The starting design was a 113-residue nanobody (VHH) directed at replication factor A protein 3 from Galdieria, or possibly one domain of it. It did not sit on the target in any reliably predicted position. All structures and outcomes here were computed, with binding judged from the modelled complexes and never measured.

Target sequence: MTTVSALPTEKAPFVNGSTIRQYVGKKVFIAGKVISLREGTLLVQTSDQQQLQIFGSRCTVGEGVPILCLVFVSPNGTATEIQTFPAGNNFDLNLYEEVSKFCNGPFASLF

Starting nanobody: DVQLVESGGGLVQPGGSLRLSCAASESSFSLYAWAWYRQGPGEQRELVAVIFGGGGAAYADSVKGRFTISRDNAKNMVYLLMSNLRPEDTAVYYCNRVGERPWGQGTQVTVSS

This is the structural model for those sequences.
């Protein structure tokens, strides 16, 4: 059961570092590997090898650990954490990137 | 780790239909996106369809219009309805939570006369 009321029922697309800016003002899922966490600011390396700052993070996992985040995309091109999901040892960022491209490539405007 | 059981495969003639099922033992099933993949003889595994938590779906071009992915959050089930099957759809079909690496045994679909 999730405490975030909108997450399971809203269309929150799966994005990467290259496509997240297309979603200003919306909620999206993004996966990455933790680079650092300092005073609630989470820096991740995204599935397409870009860097993203996520503000307001309550993430507790350490450097190098894959995570999946639901974030709000801000007008200034940054993101704010809504919820971080444990990715676990079985999460593969390359598989996530394939899904992200599948859902957001040349066909993104059709969805 | 998520435990998955794929089923519903079989031998079918061209033009036929099959419905694949994926049972997941996961208490947060409704939070996640789920995907079907397939791997044909001598081929690399390819993504076939994705269904999001909100019910939206995306499809590979090769199956668009013929396959429908769906989910039943109450039963923790993901389905793939395959219609108008062709010999090139012959493959082992796998279900998994998006981003997860361990694969189940899959279910074999064979389309031949």
């Amino acid at each position: 059961m999730t405490t975030v009321s909108a997450l399971p029922t809203e269309k929150a697309p799966f994005v990467n570092g290259s496509t997240i800016r297309q979603y200003v003002g919306k909620k999206v899922f993004i996966a990455g590997k933790v680079i650092s966490l300092r005073e609630g600011t989470l820096l991740v390396q995204t599935s397409d090898q870009q860097q993203l700052q996520i503000f307001g993070s309550r993430c507790t996992v350490g450097e190098g650990v894959p995570i999946l985040c639901l974030v709000f995309v801000s007008p200034n091109g940054t993101a704010t954490e809504i919820q971080t999901f444990p990715a676990g040892n079985n999460f593969d960022l390359n598989l996530y990137e394939e899904v992200s491209k599948f859902c957001n490539g040349p066909f993104a405007s059709l969805f | 780790d998520v435990q998955l059981v794929e089923s519903g495969g079989g031998l079918v003639q061209p033009g036929g239909s099959l419905r694949l099922s994926c049972a997941a033992s996961e208490s947060s099933f409704s939070l996640y996106a789920w995907a079907w993949y397939r791997q044909g003889p001598g081929e690399q595994r390819e993504l076939v369809a994705v269904i999001f938590g909100g019910g939206g779906a995306a499809y590979a071009d090769s199956v668009k219009g013929r396959f429908t992915i769906s989910r039943d959050n109450a039963k923790n089930m993901v389905y793939l309805l395959m219609s108008n099957l062709r010999p090139e759809d012959t493959a082992v079909y796998y279900c998994n939570r998006v981003g997860e690496r361990p694969w189940g045994q899959g279910t074999q679909v064979t389309v031949s006369s």

Residues are numbered sequentially along each chain, not by an antibody scheme. Each mutant was made from, and compared with, the best design at that point, called the incumbent.

Gly53→Ala + Gly99→Arg, in the binder's CDR2 and CDR3, came out behind the starting design in the prediction. Both replacements put side chains where the backbone had been especially flexible. Neither design had a dependable placement on the target, so no contact could explain the difference.

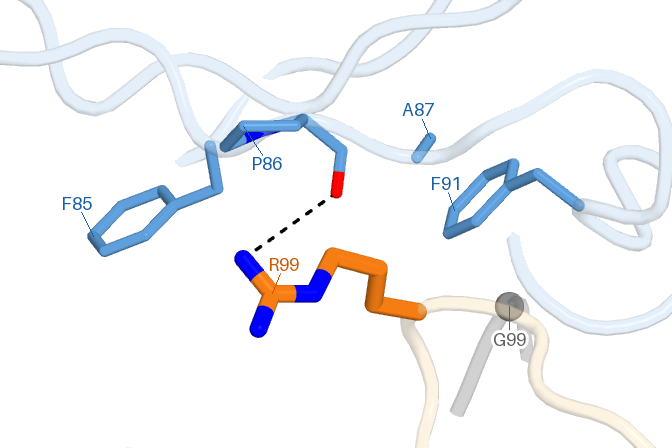
Gly99→Arg near target Phe85, Pro86, Ala87 and Phe91, with the old binder laid onto the new pose (old side chain gray, new one orange, target residues blue). Throughout, dashed lines are the polar contacts of just the one model drawn; the text counts only contacts that most of the models share.

Ala58→Ser + Glu100→Ser gave a predicted gain and became the incumbent. The nanobody now took up a defined position, with Ser58 in CDR2 resting against the target's helical Phe102 and Ser100 in CDR3 grazing target Asn90 and Leu95. Shedding a long, charged side chain may have helped CDR3 approach the target, although the two serines were not tested separately.

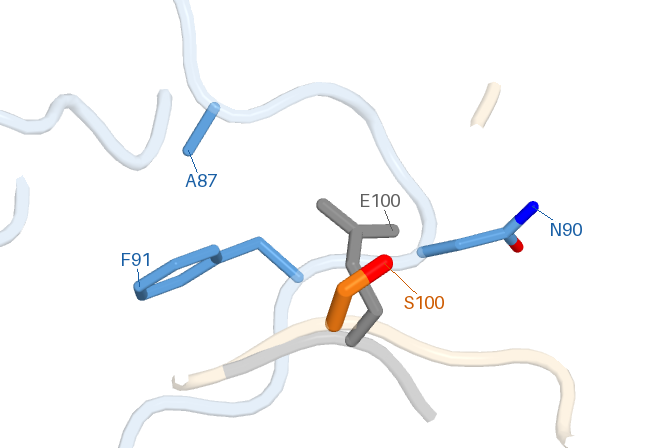
Glu100→Ser beside target Ala87, Asn90 and Phe91.

With Gly53→Met + Gly99→His, predicted binding was much weaker, and the pose became uncertain. Binder Gly53 had only brushed target Thr9, whereas binder Gly99 had formed a backbone-to-backbone hydrogen bond with target Asp92. Such a close approach may leave little room for a side chain. That would fit both mutants that replaced Gly99, but each also altered position 53.

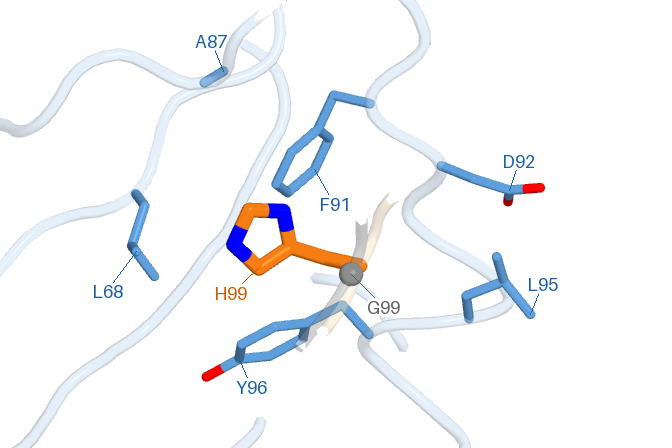
Gly99→His among target Leu68, Ala87, Phe91, Asp92, Leu95 and Tyr96.

Tyr32→Val + Ala33→Glu, both in CDR1, produced a large predicted loss. The binder's Tyr32 had lain against target Leu68 and its Ala33 against target Phe14, and the mutant no longer docked convincingly. Valine has less reach than tyrosine, and glutamate brings a charge to a nonpolar surface, so either could have been responsible.

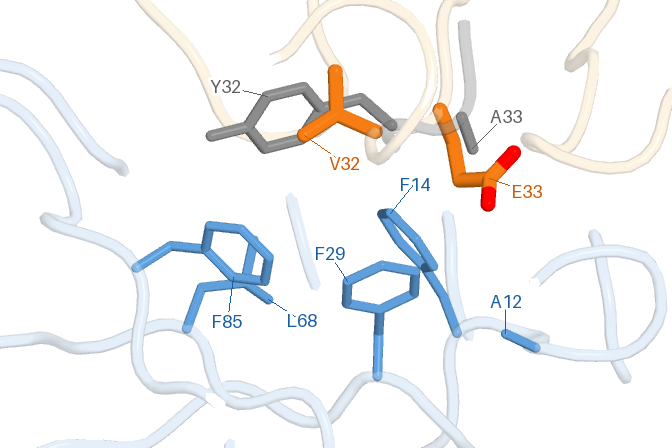
Tyr32→Val and Ala33→Glu near target Ala12, Phe14, Phe29, Leu68 and Phe85.

Arg97→Ile, in CDR3, was predicted to bind more weakly. The arginine had made only glancing contact with target Ala87, and the isoleucine made no consistent contact. The binder's framework also lost the hydrogen bond from Asp1 to target Asn90 and the packing of Leu47 on target Glu98. These distant effects suggested that Arg97 helped set the shape of the loop or the angle of docking.

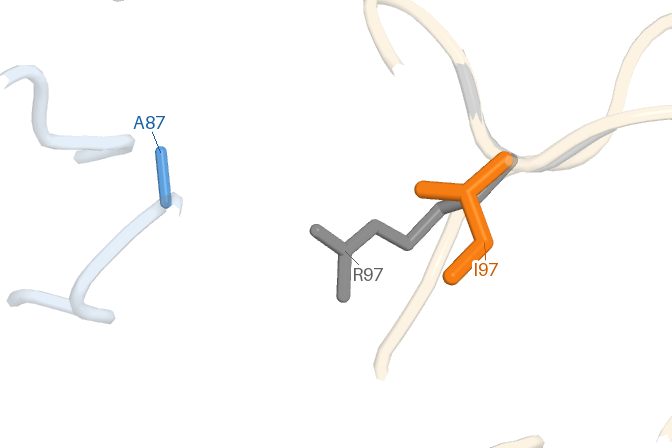
Arg97→Ile next to target Ala87.

Leu31→Arg + Gly54→Asp fell behind in the prediction. In the incumbent, Leu31 of CDR1 had packed against target Pro8 and Phe85, and the backbone of Gly54 in CDR2 had hydrogen-bonded to that of target Thr9. The mutant had no reliable pose. Arginine may have been too long for that spot, or aspartate may have disturbed a backbone shape that glycine adopts easily.

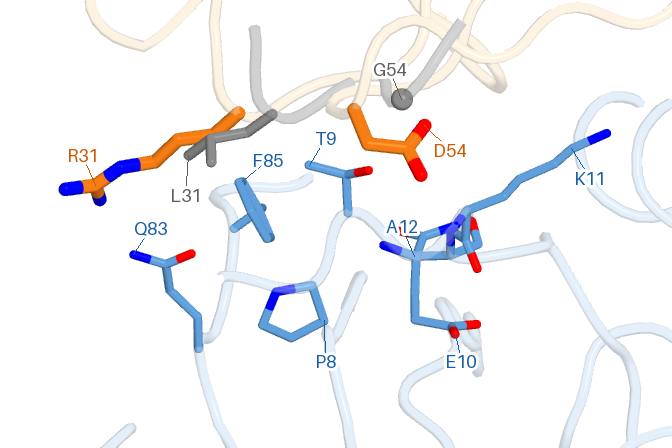
Leu31→Arg and Gly54→Asp near target Pro8, Thr9, Glu10, Lys11 and Phe85.

Ser100→Arg also brought a predicted loss. The binder's serine had just reached target Asn90 and Leu95, and with arginine the placement of the whole nanobody became doubtful. Glutamate and arginine had now both appeared here in poorly placed designs, which suggested a preference for a small neutral residue over a long one of either charge.

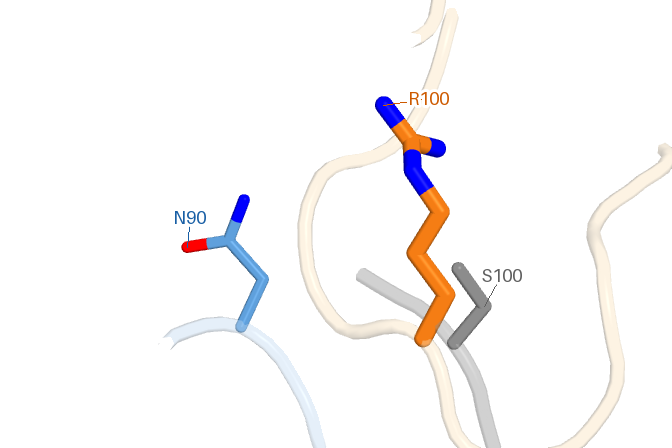
Ser100→Arg beside target Asn90.

For Tyr59→Trp + Arg97→Lys, predicted binding was weaker. In CDR2, Trp59 packed against target Phe111, where the tyrosine had merely skimmed target Phe102. Lys97 lacked the arginine's light contact with target Ala87, and binder Trp103 came away from target Leu95. As with isoleucine at 97, packing was lost elsewhere, hinting that a positive charge alone could not stand in for arginine, though the tryptophan may have contributed.

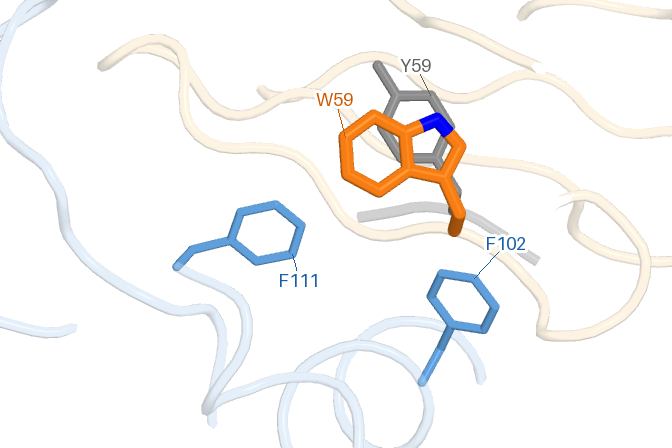
Tyr59→Trp with target Phe102 and Phe111.

Phe52→Arg + Gly53→Phe, in CDR2, came out ahead in the prediction and became the incumbent. Binder position 52 shifted from packing on target Cys103 to packing on target Phe14. Where Gly53 had hardly met target Thr9, the new ring nestled against target Pro8, Phe14, Phe29 and Leu68, a nonpolar patch well suited to an aromatic side chain. Binder Val98 lost its contact with target Phe14, so CDR2 seemed to have taken over that surface.

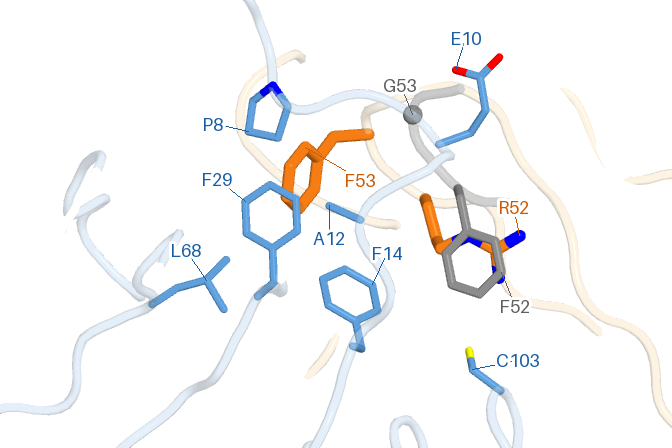
Phe52→Arg and Gly53→Phe among target Pro8, Ala12, Phe14, Phe29, Leu68 and Cys103.

Gly56→Val was predicted to bind more tightly and was carried forward. This CDR2 glycine had made no lasting contact, whereas valine packed against target Lys11. Lysine has a long hydrocarbon stem beneath its charged tip, which can serve a small hydrophobic partner. The new contact apparently outweighed the loss of packing between binder Leu31 and target Phe85.

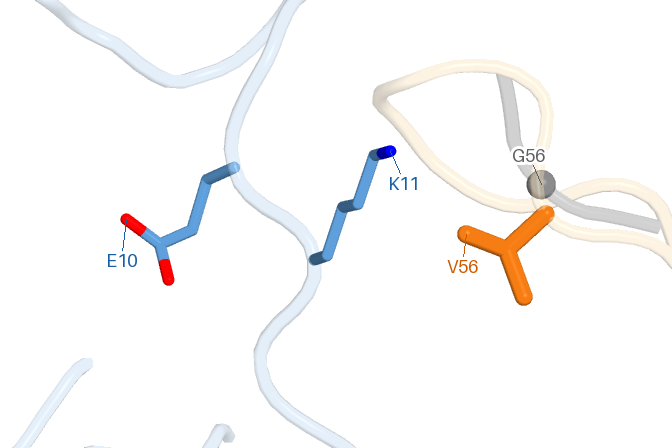
Gly56→Val beside target Glu10 and Lys11.

Ser30→Val left predicted binding essentially unchanged, and the incumbent stayed. The CDR1 serine had been clear of the target, and the valine only brushed target Leu7. A backbone hydrogen bond appeared between binder Gly54 and target Glu10 without evident benefit. Position 30 seemed too peripheral for a little extra hydrophobic surface to matter.

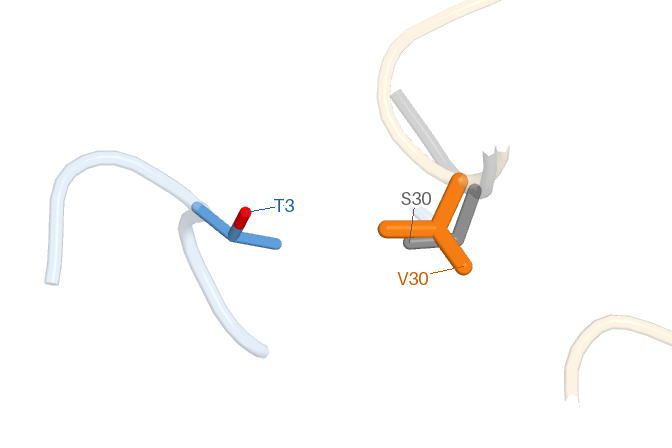
Ser30→Val near target Thr3.

Arg52→Phe, which restored the original residue, came out far behind in the prediction. The binder's arginine had hydrogen-bonded to the backbone of target Ala12 while packing on target Phe14, and without it the pose was no longer trustworthy. Phenylalanine can pack but cannot donate that hydrogen bond. This single reversal showed that Arg52 mattered in its own right, at least alongside Phe53 and Val56.

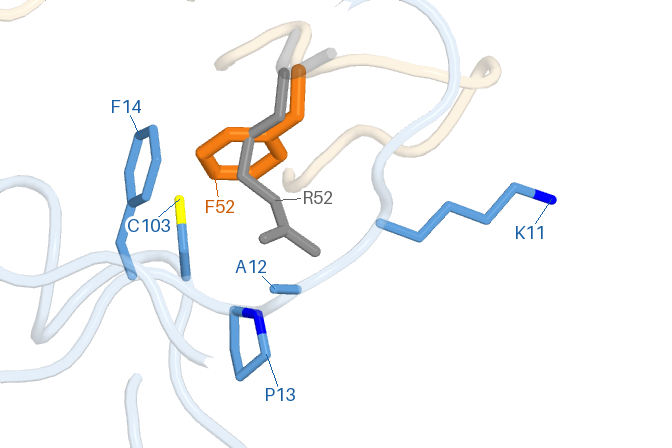
Arg52→Phe near target Lys11, Ala12, Pro13, Phe14 and Cys103, with the mutant laid onto the earlier design's pose.

Pro102→Ser strengthened predicted binding, and this mutant became the incumbent. The CDR3 proline had only grazed target Asn90, but serine hydrogen-bonded to it, a natural pairing of small polar groups. Across the interface, binder Arg52 gained a hydrogen bond to the backbone of target Lys11, and binder Gly54 gained one to the backbone of target Glu10. Removing the rigid proline may have let the nanobody settle more closely.

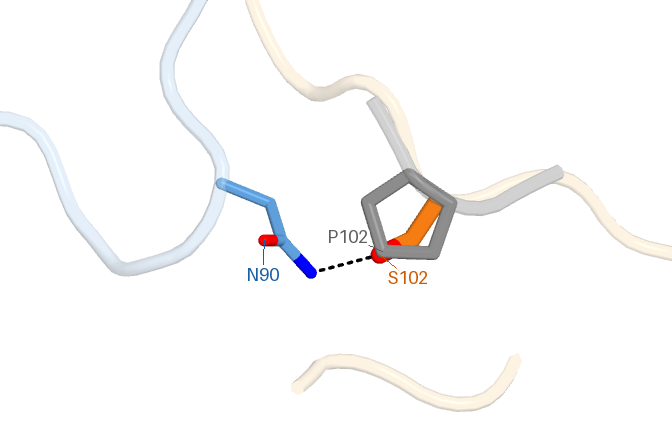
Pro102→Ser beside target Asn90.

Tyr59→Phe made no appreciable difference to the prediction and was not kept. At this CDR2 position both rings just touched target Phe102, so the tyrosine's hydroxyl appeared to add little to the interface.

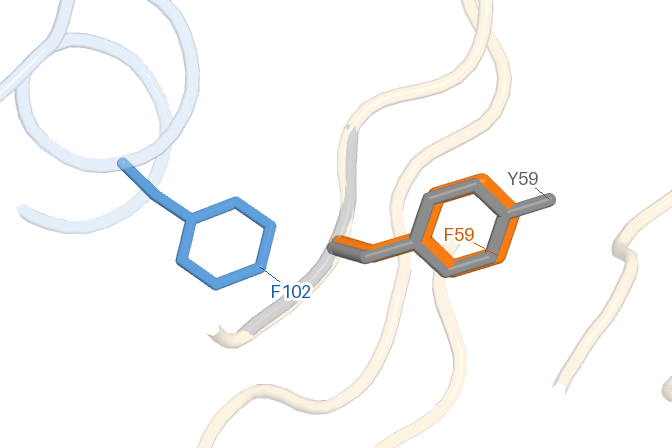
Tyr59→Phe next to target Phe102.

With Ala33→Val came a predicted loss. Valine still packed on target Phe14, and binder Phe53 gained contact with target Pro8. However, binder Arg52 lost its packing on target Pro13 and its hydrogen bond to the backbone of target Lys11, while binder Gly54 lost its bond to target Glu10. The larger side chain probably nudged CDR2 out of place, a reading consistent with the earlier loss involving glutamate at 33.

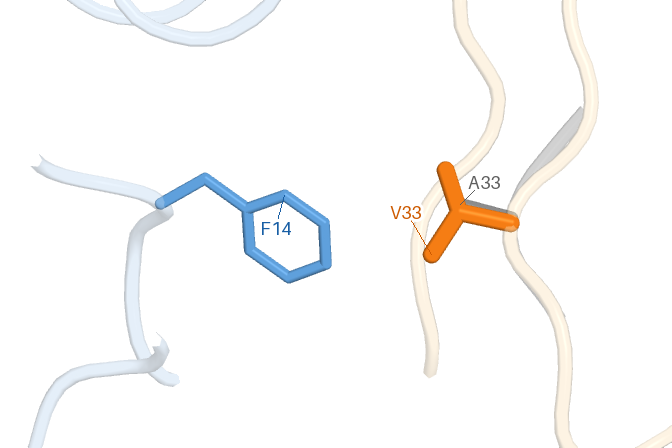
Ala33→Val against target Phe14.

Val50→Arg + Arg101→Tyr was predicted to bind far more weakly and had no dependable pose. Val50 in CDR2 had packed against Val99, Phe102 and Cys103 of a target helix, an unpromising place for a long, charged side chain. Arg101 in CDR3 had formed a salt bridge with target Asp92, packed on target Asn90 and Asp92, and shared a backbone hydrogen bond with that Asn90. Tyrosine could not supply the salt bridge, but the loss could not be assigned to either replacement alone.

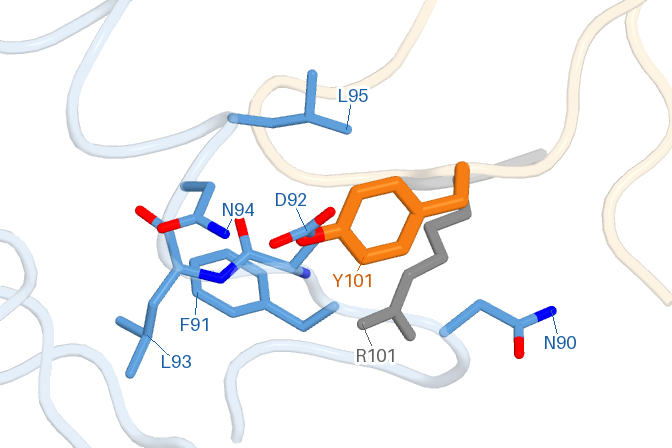
Arg101→Tyr near target Asn90, Phe91, Asp92 and Leu95, with the mutant laid onto the earlier design's pose.

Leu31→Asn + Tyr59→Phe came out level with the incumbent in the prediction and was not adopted. Binder Asn31 packed on target Leu7 as the leucine had, and binder Phe59 kept the faint contact with target Phe102. The backbone bond between binder Gly54 and target Glu10 disappeared at no clear cost. Since Tyr59→Phe alone had been neutral, position 31 apparently accepted a polar residue of about leucine's size.

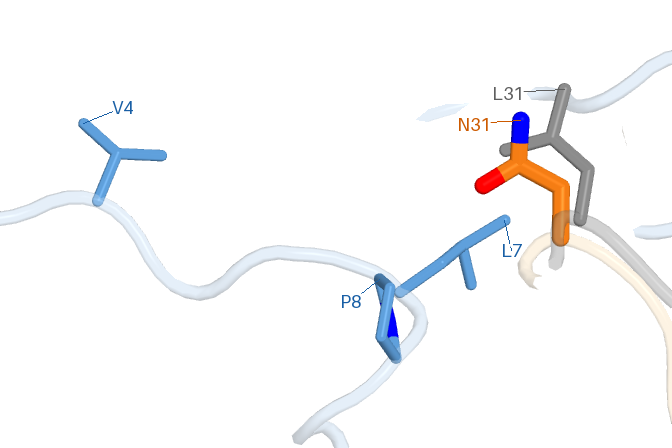
Leu31→Asn near target Val4, Leu7 and Pro8.

Ala57→Thr gave neither a predicted gain nor a loss, so the incumbent remained. Neither side chain at this CDR2 position made steady contact with the target. Binder Arg52 lost its hydrogen bond to the backbone of target Lys11, which suggested that this particular bond was dispensable.

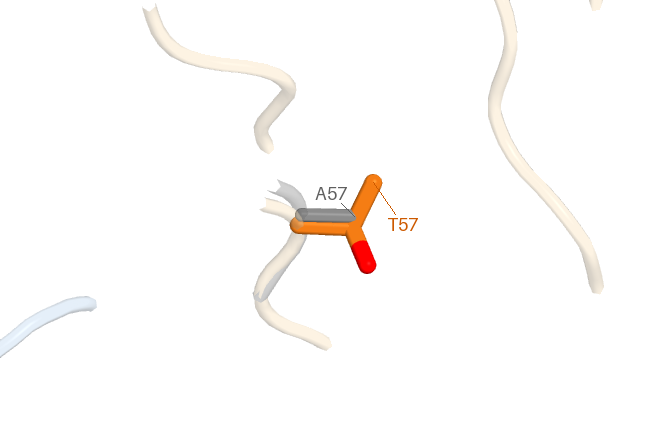
Ala57→Thr, with no target residue close enough to be drawn.

The best design overall was the incumbent established by Pro102→Ser, carrying Phe52→Arg + Gly53→Phe + Gly56→Val + Ala58→Ser + Glu100→Ser + Pro102→Ser. Its predicted binding was far stronger than that of the starting design, and its interface was modelled with confidence.

Final nanobody: DVQLVESGGGLVQPGGSLRLSCAASESSFSLYAWAWYRQGPGEQRELVAVIRFGGVASYADSVKGRFTISRDNAKNMVYLLMSNLRPEDTAVYYCNRVGSRSWGQGTQVTVSS

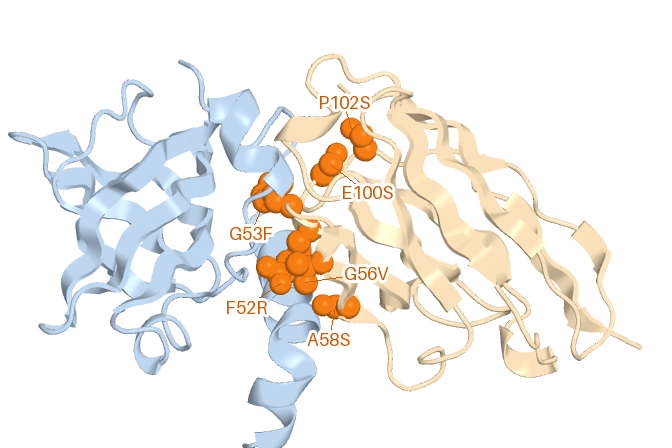
The whole final complex, with the target pale blue, the binder pale orange and the side chains that differ from the start as orange spheres.

On this target, the predictions favored a binder that engaged three areas. The first was the stretch from target Leu7 to Phe14, together with Phe29 and Leu68. It suited arginine at binder position 52, bonding to exposed backbone and packing on target Pro13 and Phe14, beside an aromatic ring at 53, whose own contribution was never isolated. A compact hydrophobic residue at 56 covered target Lys11, alanine at 33 fitted against target Phe14, and glycine at 54 paired with the target's backbone.

The second area was the target helix bearing Glu98, Val99, Phe102 and Cys103, met by the binder's uncharged Leu47, Val50, Ser58, Ala60 and Val98. The third was the target loop from Asn89 to Asp92, which suited polar partners. Binder Arg97 bonded to the backbone of target Asn89, binder Asp1 and Ser102 bonded to target Asn90, and binder Gly99 and Arg101 engaged target Asp92 through a backbone bond and a salt bridge, respectively.

The predictions disfavored replacing the binder's Arg52 or Arg97, enlarging Ala33, and having a long charged residue at 100 or proline at 102. Paired replacements also gave reason for caution about side chains at 54 and 99, shortening Tyr32, adding charge at 50 and removing it at 101. Modest replacements at binder positions 30, 31, 57 and 59 were tolerated but offered no predicted gain.